The target is nucleoside triphosphate pyrophosphohydrolase from Enterobacterales.

Target sequence: MTQSTPLQRLLNIMKTLRDPQNGCPWDRKQTFATIAPYTLEETYEVLDAIERQDYADLRDELGDLLFQVVFYAQMGQEQGLFDFDEVCNAISDKLERRHPHIFGDADAAG

Starting binder sequence: SELSEEEVWREVDKMVKEYRREARRQGVSEEDFEKIVEVVRRFVRKKGGRVSLKIVRLMFETQIALAQ

Backbone model:
Amino acid sequence: MTQSTPLQRLLNIMKTLRDPQNGCPWDRKQTFATIAPYTLEETYEVLDAIERQDYADLRDELGDLLFQVVFYAQMGQEQGLFDFDEVCNAISDKLERRHPHIFGDADAAG
Amino acid sequence: SELSEEEVWREVDKMVKEYRREARRQGVSEEDFEKIVEVVRRFVRKKGGRVSLKIVRLMFETQIALAQ
Repeated sequence: MTQSTPLQRLLNIMKTLRDPQNGCPWDRKQTFATIAPYTLEETYEVLDAIERQDYADLRDELGDLLFQVVFYAQMGQEQGLFDFDEVCNAISDKLERRHPHIFGDADAAG
Repeated sequence: SELSEEEVWREVDKMVKEYRREARRQGVSEEDFEKIVEVVRRFVRKKGGRVSLKIVRLMFETQIALAQ
């Protein structure tokens, strides 16, 4: 049996939660707009845990924030807009462009 | 030392009065301000009062700005 990575496990959980036949009714009916307030709430939870230096709570709240991203990526995929890999590649490409002194373009001289 | 849950709720109630005036000054409707208050109170309640008041103030400030 192939073991999935922790990230792939989370992605599969989200896909299952929104499964048209066997998913959770609440998760299945959410949209980008209905999820957005939860994302804002989770940001406050993360900031509060940091301010209180409660690192067990911080770990848990980062998971909840990550789940928001996973939720958006699942909905994006369902609508043919983007998927989780594309989100990751978009930010990775941006960071590489912004840090050429670290990730820089190789040229013939260099 | 940390505030008790009772002290936190007292401070939150003071903030509601303070930020209601600020929200009104910024043109946020009473209806929209009451929604903001409920978001903040639910956050504090969920945490059993174990919250940073700095973050609670940030919640009011950012939510009022977003409601404009």

All structures here were computed, and every change in binding is a model's prediction about the interface, not a measurement.

The first mutant was K54P, in the binder's third helix. The model could not place the starting design on the target with confidence, so K54 had no partners to speak of. Introducing K54P decreased the predicted affinity, and the starting design remained the template. The mutant had no reliable placement either, so contacts offered no explanation, though proline lacks both lysine's charge and a backbone NH for helical hydrogen bonding.

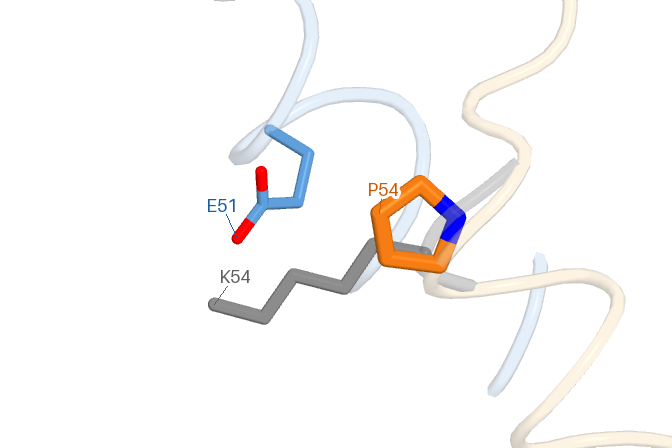
K54P near target E51, with the old side chain in gray, the new one in orange and the target in blue. The close-ups each come from a single predicted structure, whose polar contacts are dashed; the text counts only contacts that most of the models share.

F43N changed an aromatic residue in the binder's second helix, again with no assignable contacts. The complex was predicted to be weaker than the template's, and the mutation was dropped. Its geometry was still uncertain, so I could only guess that the small polar amide offered too little surface to bury.

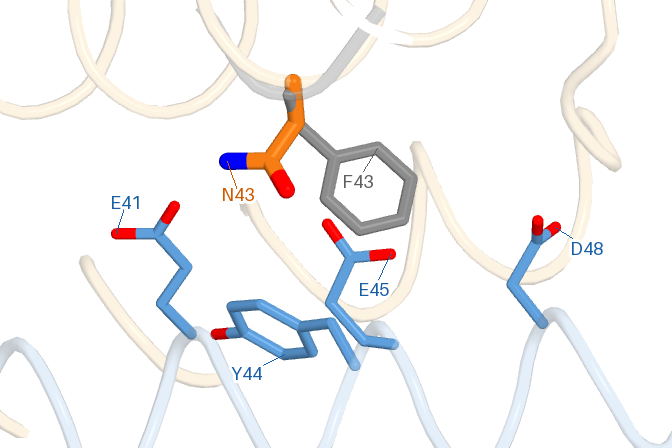
F43N with target E41, Y44, E45 and D48.

K46R lay further along the same helix, at a lysine whose partners were equally undefined. With arginine there, the model gave essentially no shift in binding, and the lysine stayed. The binder still had no settled position, and exchanging one long cation for another probably changed little.

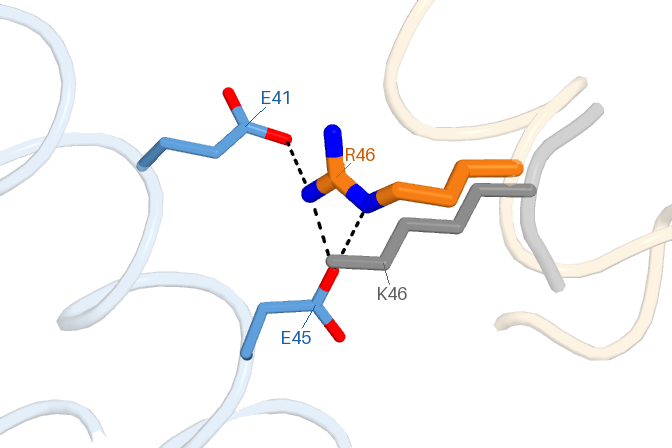
K46R with target E41 and E45.

I55F replaced an isoleucine in the third helix, whose contacts were also unknown. The variant's predicted grip was looser than before, so it was set aside. The ring may have been too bulky, but without a trustworthy complex that remained conjecture.

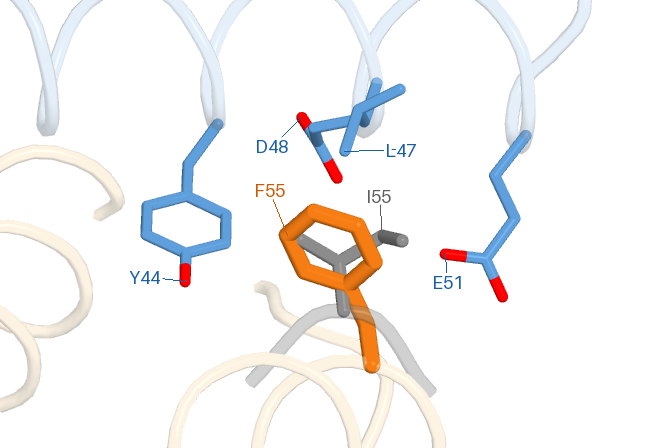
I55F with target Y44, L47, D48 and E51.

V51R fell in the loop between the binder's second and third helices, where the valine had no defined partner. The predicted outcome was an improvement in engagement, and this mutant became the template. The binder now docked convincingly, with R51 forming salt bridges to E45 and D48 on a target helix. Pairing with these carboxylates probably fixed the binder's position and outweighed the repulsion from nearby target R52.

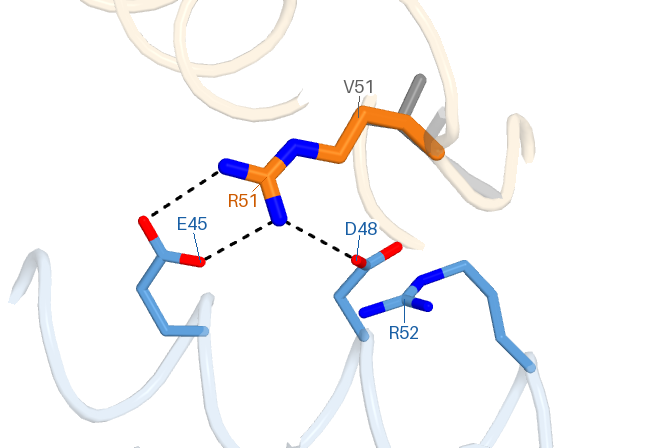
V51R with target E45, D48 and R52.

The next mutant combined F43Y and M59D. In the template, F43 lay against target Y44, E45 and D48, while M59, on the third helix, also rested on Y44. The model suggested that the pair severely hindered recognition, and both were discarded. The docking became uncertain again. Putting a carboxylate in place of methionine beside an aromatic ring on an acidic surface looked costly, but the added hydroxyl at 43 could also have contributed.

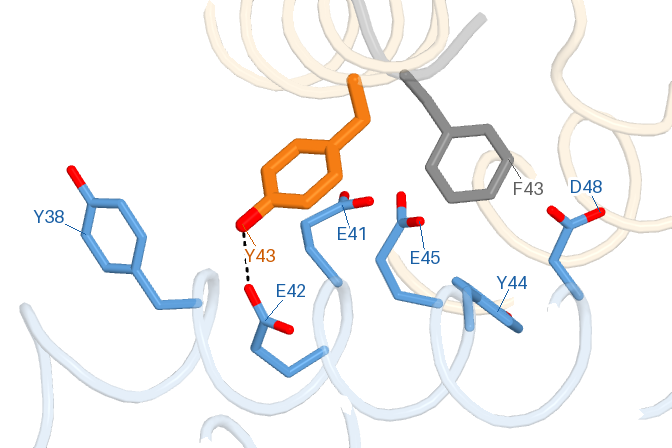
F43Y with target Y38, E41, E42, Y44, E45 and D48.

V39Y sat one turn before F43, where the valine made no consistent contact with the target. Introducing the tyrosine increased the predicted affinity, and it was carried forward. Y39 packed against target Y44, presumably because the longer aromatic side chain spanned a gap that valine could not.

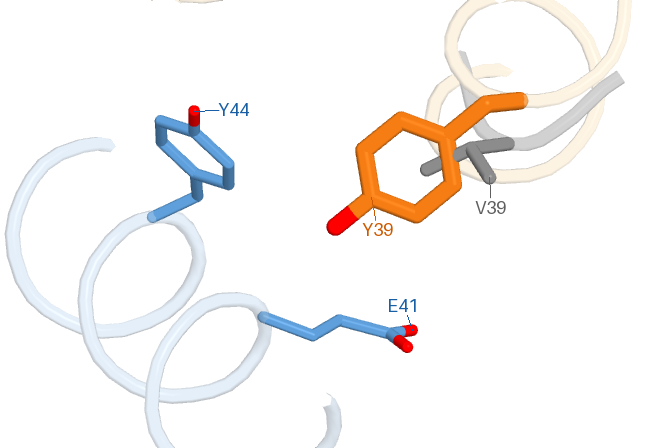
V39Y with target E41 and Y44.

L58F altered a third-helix leucine that only grazed target L47. The resulting complex was predicted to be tighter than the template's and took its place. F58 leaned on target Y44, so the gain plausibly came from enclosing that tyrosine with more nonpolar surface.

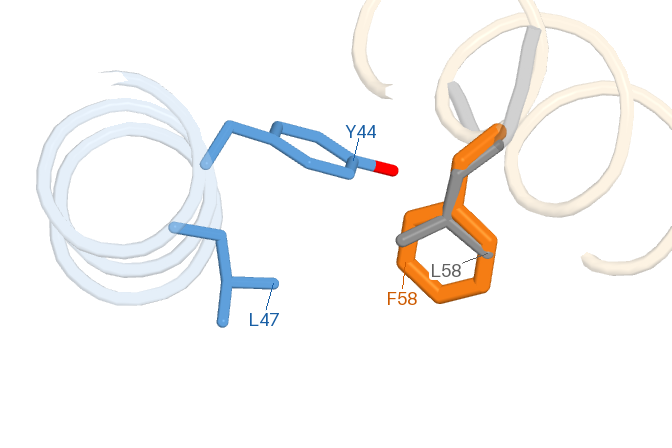
L58F with target Y44 and L47.

S52D returned to the binder's loop, where the serine made a backbone hydrogen bond to target D48 and lay against E51. With aspartate there, predicted binding declined, and the serine was retained. D52 kept both interactions but brought a negative charge close to E51, and binder F43 lost its packing on D48. Repulsion between the carboxylates seemed the likeliest cause.

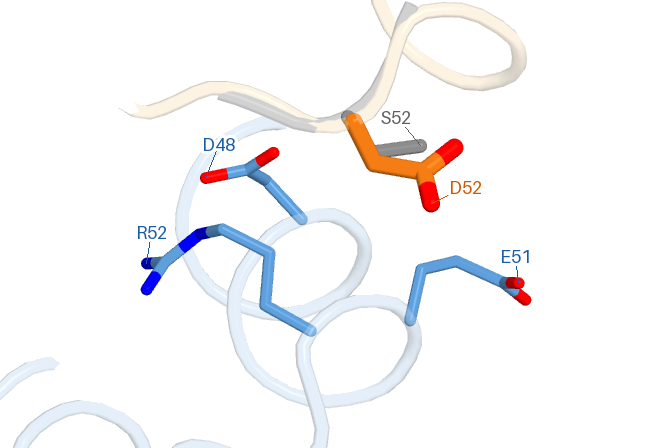
S52D with target D48, E51 and R52.

F43M and M59L were made together, at the ring that covered target Y44, E45 and D48 and the methionine that touched Y44. This variant's computed grip was far looser than before, and the template stood. No dependable binding mode remained. Both new residues were hydrophobic, which suggested that shape mattered as well, although I could not tell whether losing the flat ring or adding a branched side chain was responsible.

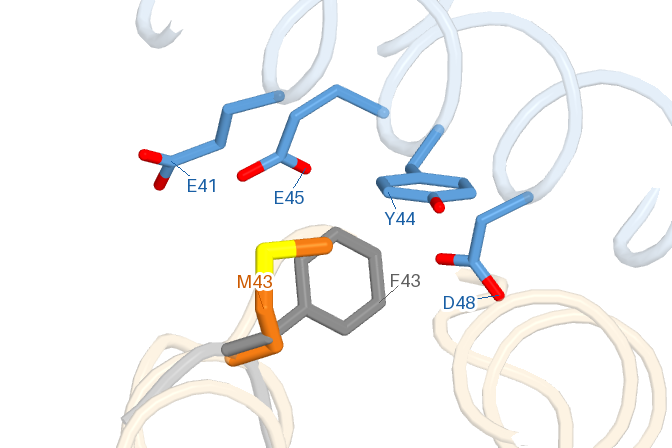
F43M, superposed on the template's pose, with target E41, Y44, E45 and D48.

Another mutant paired Q26R with R51V. Q26, in the binder's first helix, had no lasting contact with the target, while R51 bridged target E45 and D48 close to R52. The predicted outcome was a loss of engagement, and neither mutation was kept. R26 found no steady partner, and V51 merely brushed D48 and R52. Binder K47 gave up its salt bridge to target E61 and gained one to D48, and F58 picked up target L47. The missing R51 salt bridges were the natural suspect, though this mutant did not separate the two changes.

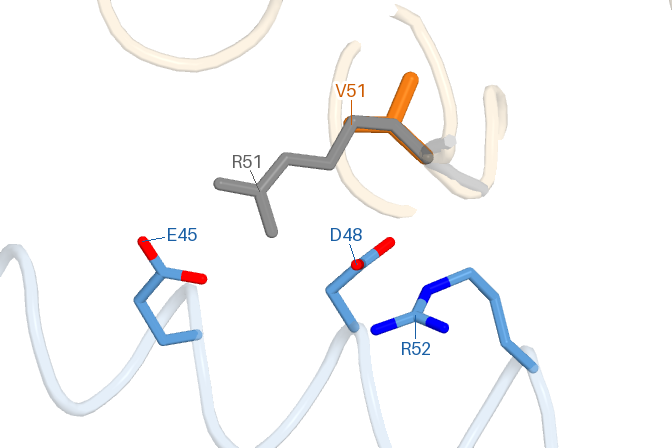
R51V with target E45, D48 and R52.

R50D reversed the charge of the neighboring loop arginine, which made only glancing contact with target D48 and R52. The model suggested that this greatly hindered recognition, so R50 stayed. The mutant could not be docked with confidence, a larger effect than such light contacts explained. Perhaps the loop's overall positive charge mattered opposite so acidic a surface.

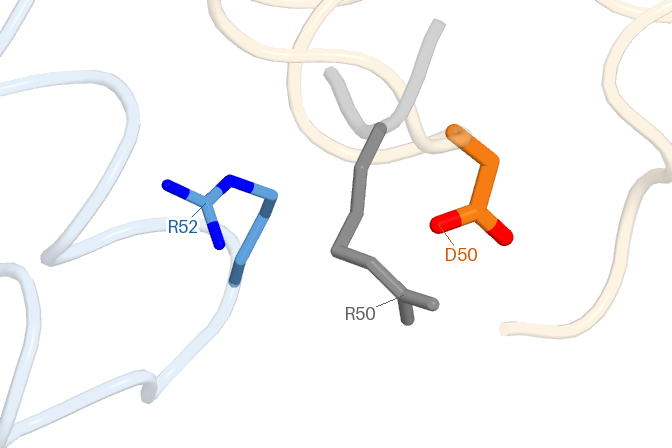
R50D, overlaid on the template's pose, with target R52.

Q63R changed a third-helix glutamine that hydrogen bonded to target Y44. Introducing the arginine sharply decreased the predicted affinity, and it was rejected. The complex lost its defined arrangement. Arginine is longer and cannot accept a hydrogen bond through its side chain, so it may have fitted poorly beside the tyrosine. Extra positive charge was evidently not useful everywhere.

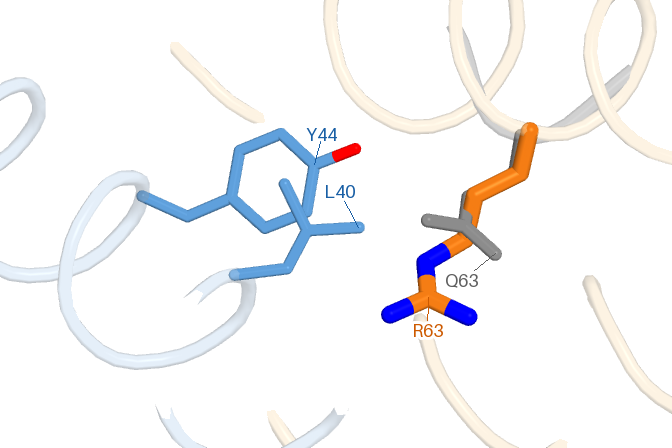
Q63R, placed on the template's pose, with target L40 and Y44.

S52E revisited the loop serine, with its backbone hydrogen bond to target D48 and its packing on E51. This complex was predicted to be far weaker than the template's, which was left unchanged. The model no longer settled on a placement. Together with S52D, this argued against an acid so near D48 and E51, though the contacts did not show why glutamate cost more.

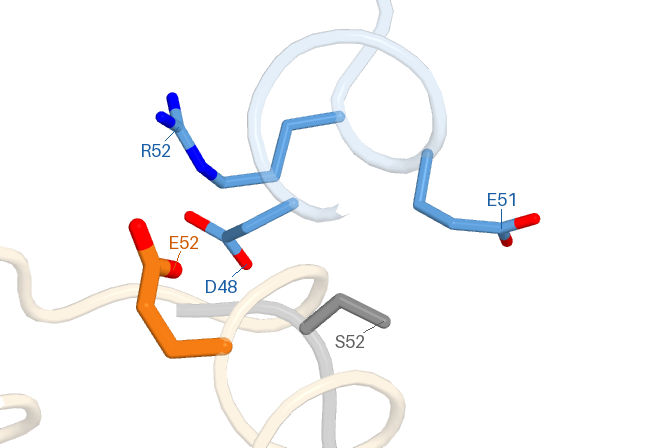
S52E, superposed on the template's pose, with target D48, E51 and R52.

F43W was then combined with T62D. F43 lay across target Y44, E45 and D48, and T62, in the third helix, hydrogen bonded to Y44. Together the mutations gave an improvement in predicted binding, and both entered the template. W43 kept the phenylalanine's contacts, extended to E41 and hydrogen bonded to E45, as suits a broad indole with an NH donor. D62 preserved the hydrogen bond to Y44 and also packed against it. Either mutation, or both, could have supplied the gain.

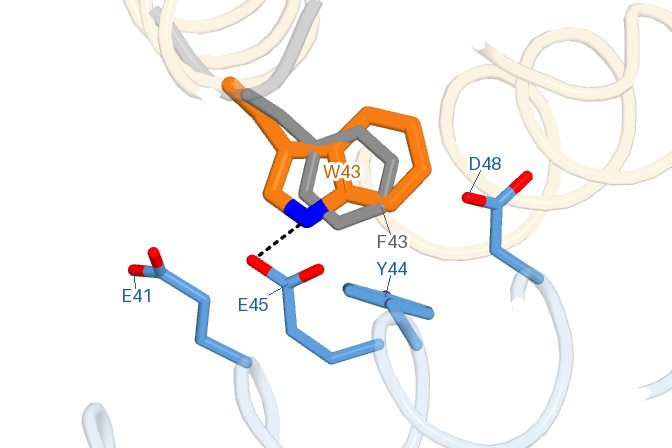
F43W with target E41, Y44, E45 and D48.

D62S changed that new aspartate, which both hydrogen bonded to target Y44 and rested against it. The variant's predicted grip was looser than before, and D62 was kept. S62 retained the hydrogen bond but not the packing, and new contacts from binder R50 to target D54 and from F58 to target L47 did not compensate. Aspartate probably offered better reach and a stronger acceptor for the tyrosine hydroxyl, though beating serine did not establish that it beat threonine.

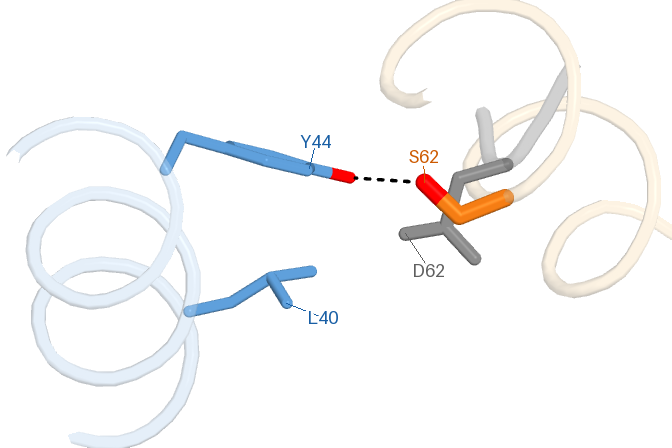
D62S with target L40 and Y44.

R51E reversed the charge of the loop arginine that paired with target E45 and D48 near R52. The predicted outcome was a large loss of engagement, and the arginine stayed. Binder E51 made only marginal contact with D48 and R52. K47 moved to D48, abandoning target D57 and E61, and F58 gained contact with target L47. The results at this position fitted an electrostatic reading, with the cation favored, neutral valine poorer and the anion heavily penalized.

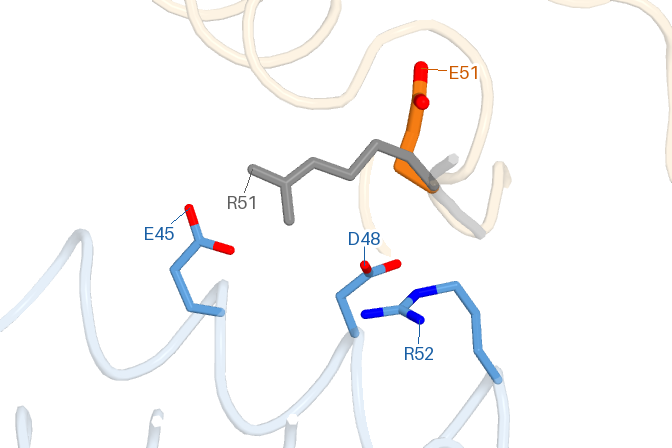
R51E with target E45, D48 and R52.

The best design was therefore the F43W/T62D mutant, which also carried V51R, V39Y and L58F. Its predicted binding was far better than that of the starting design, and its interface was modelled with confidence.

Final binder sequence: SELSEEEVWREVDKMVKEYRREARRQGVSEEDFEKIVEYVRRWVRKKGGRRSLKIVRFMFEDQIALAQ

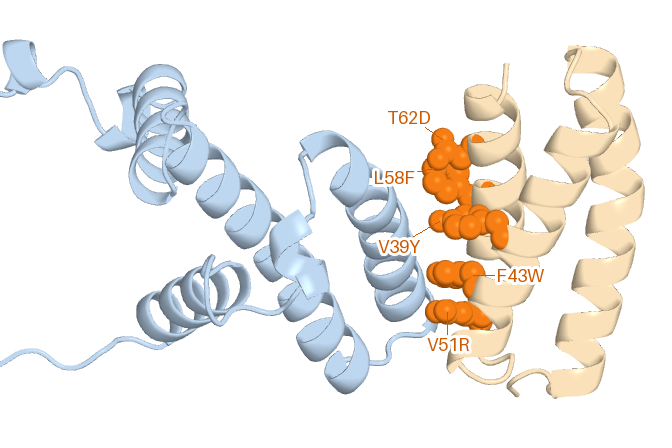
The final complex, with the target in pale blue, the binder in pale orange and the side chains that differ from the start as orange spheres.

The predictions favored a binder that surrounded target Y44 and answered the acidic helical surface around it with well-placed cations. Y44 was met by large hydrophobic side chains at binder W43, F58 and M59 and by hydrogen-bonding partners at D62 and Q63. Tyrosine at 39 helped when introduced, although it was not among the final interface contacts. W43 also spanned target E41, E45 and D48, while binder I55 packed on L47, D48 and E51.

For the charged part of the site, the model favored arginine at binder position 51, paired with target E45 and D48. Binder K46 bridged to target E41, K47 to E45, D57 and E61, and K54 to E51. In the loop, R50 and the small, neutral S52 made backbone hydrogen bonds to target R52 and D48, respectively.

Above all, the predictions argued against acids at binder positions 50, 51 and 52 and arginine at 63. Proline at 54, asparagine at 43 and phenylalanine at 55 were disfavored too, though only before the binder had a defined placement, and both double mutants at 43 and 59 fared badly. Charge preferences were local, since an aspartate was welcome at 62, where it had target Y44 as a hydrogen-bond partner.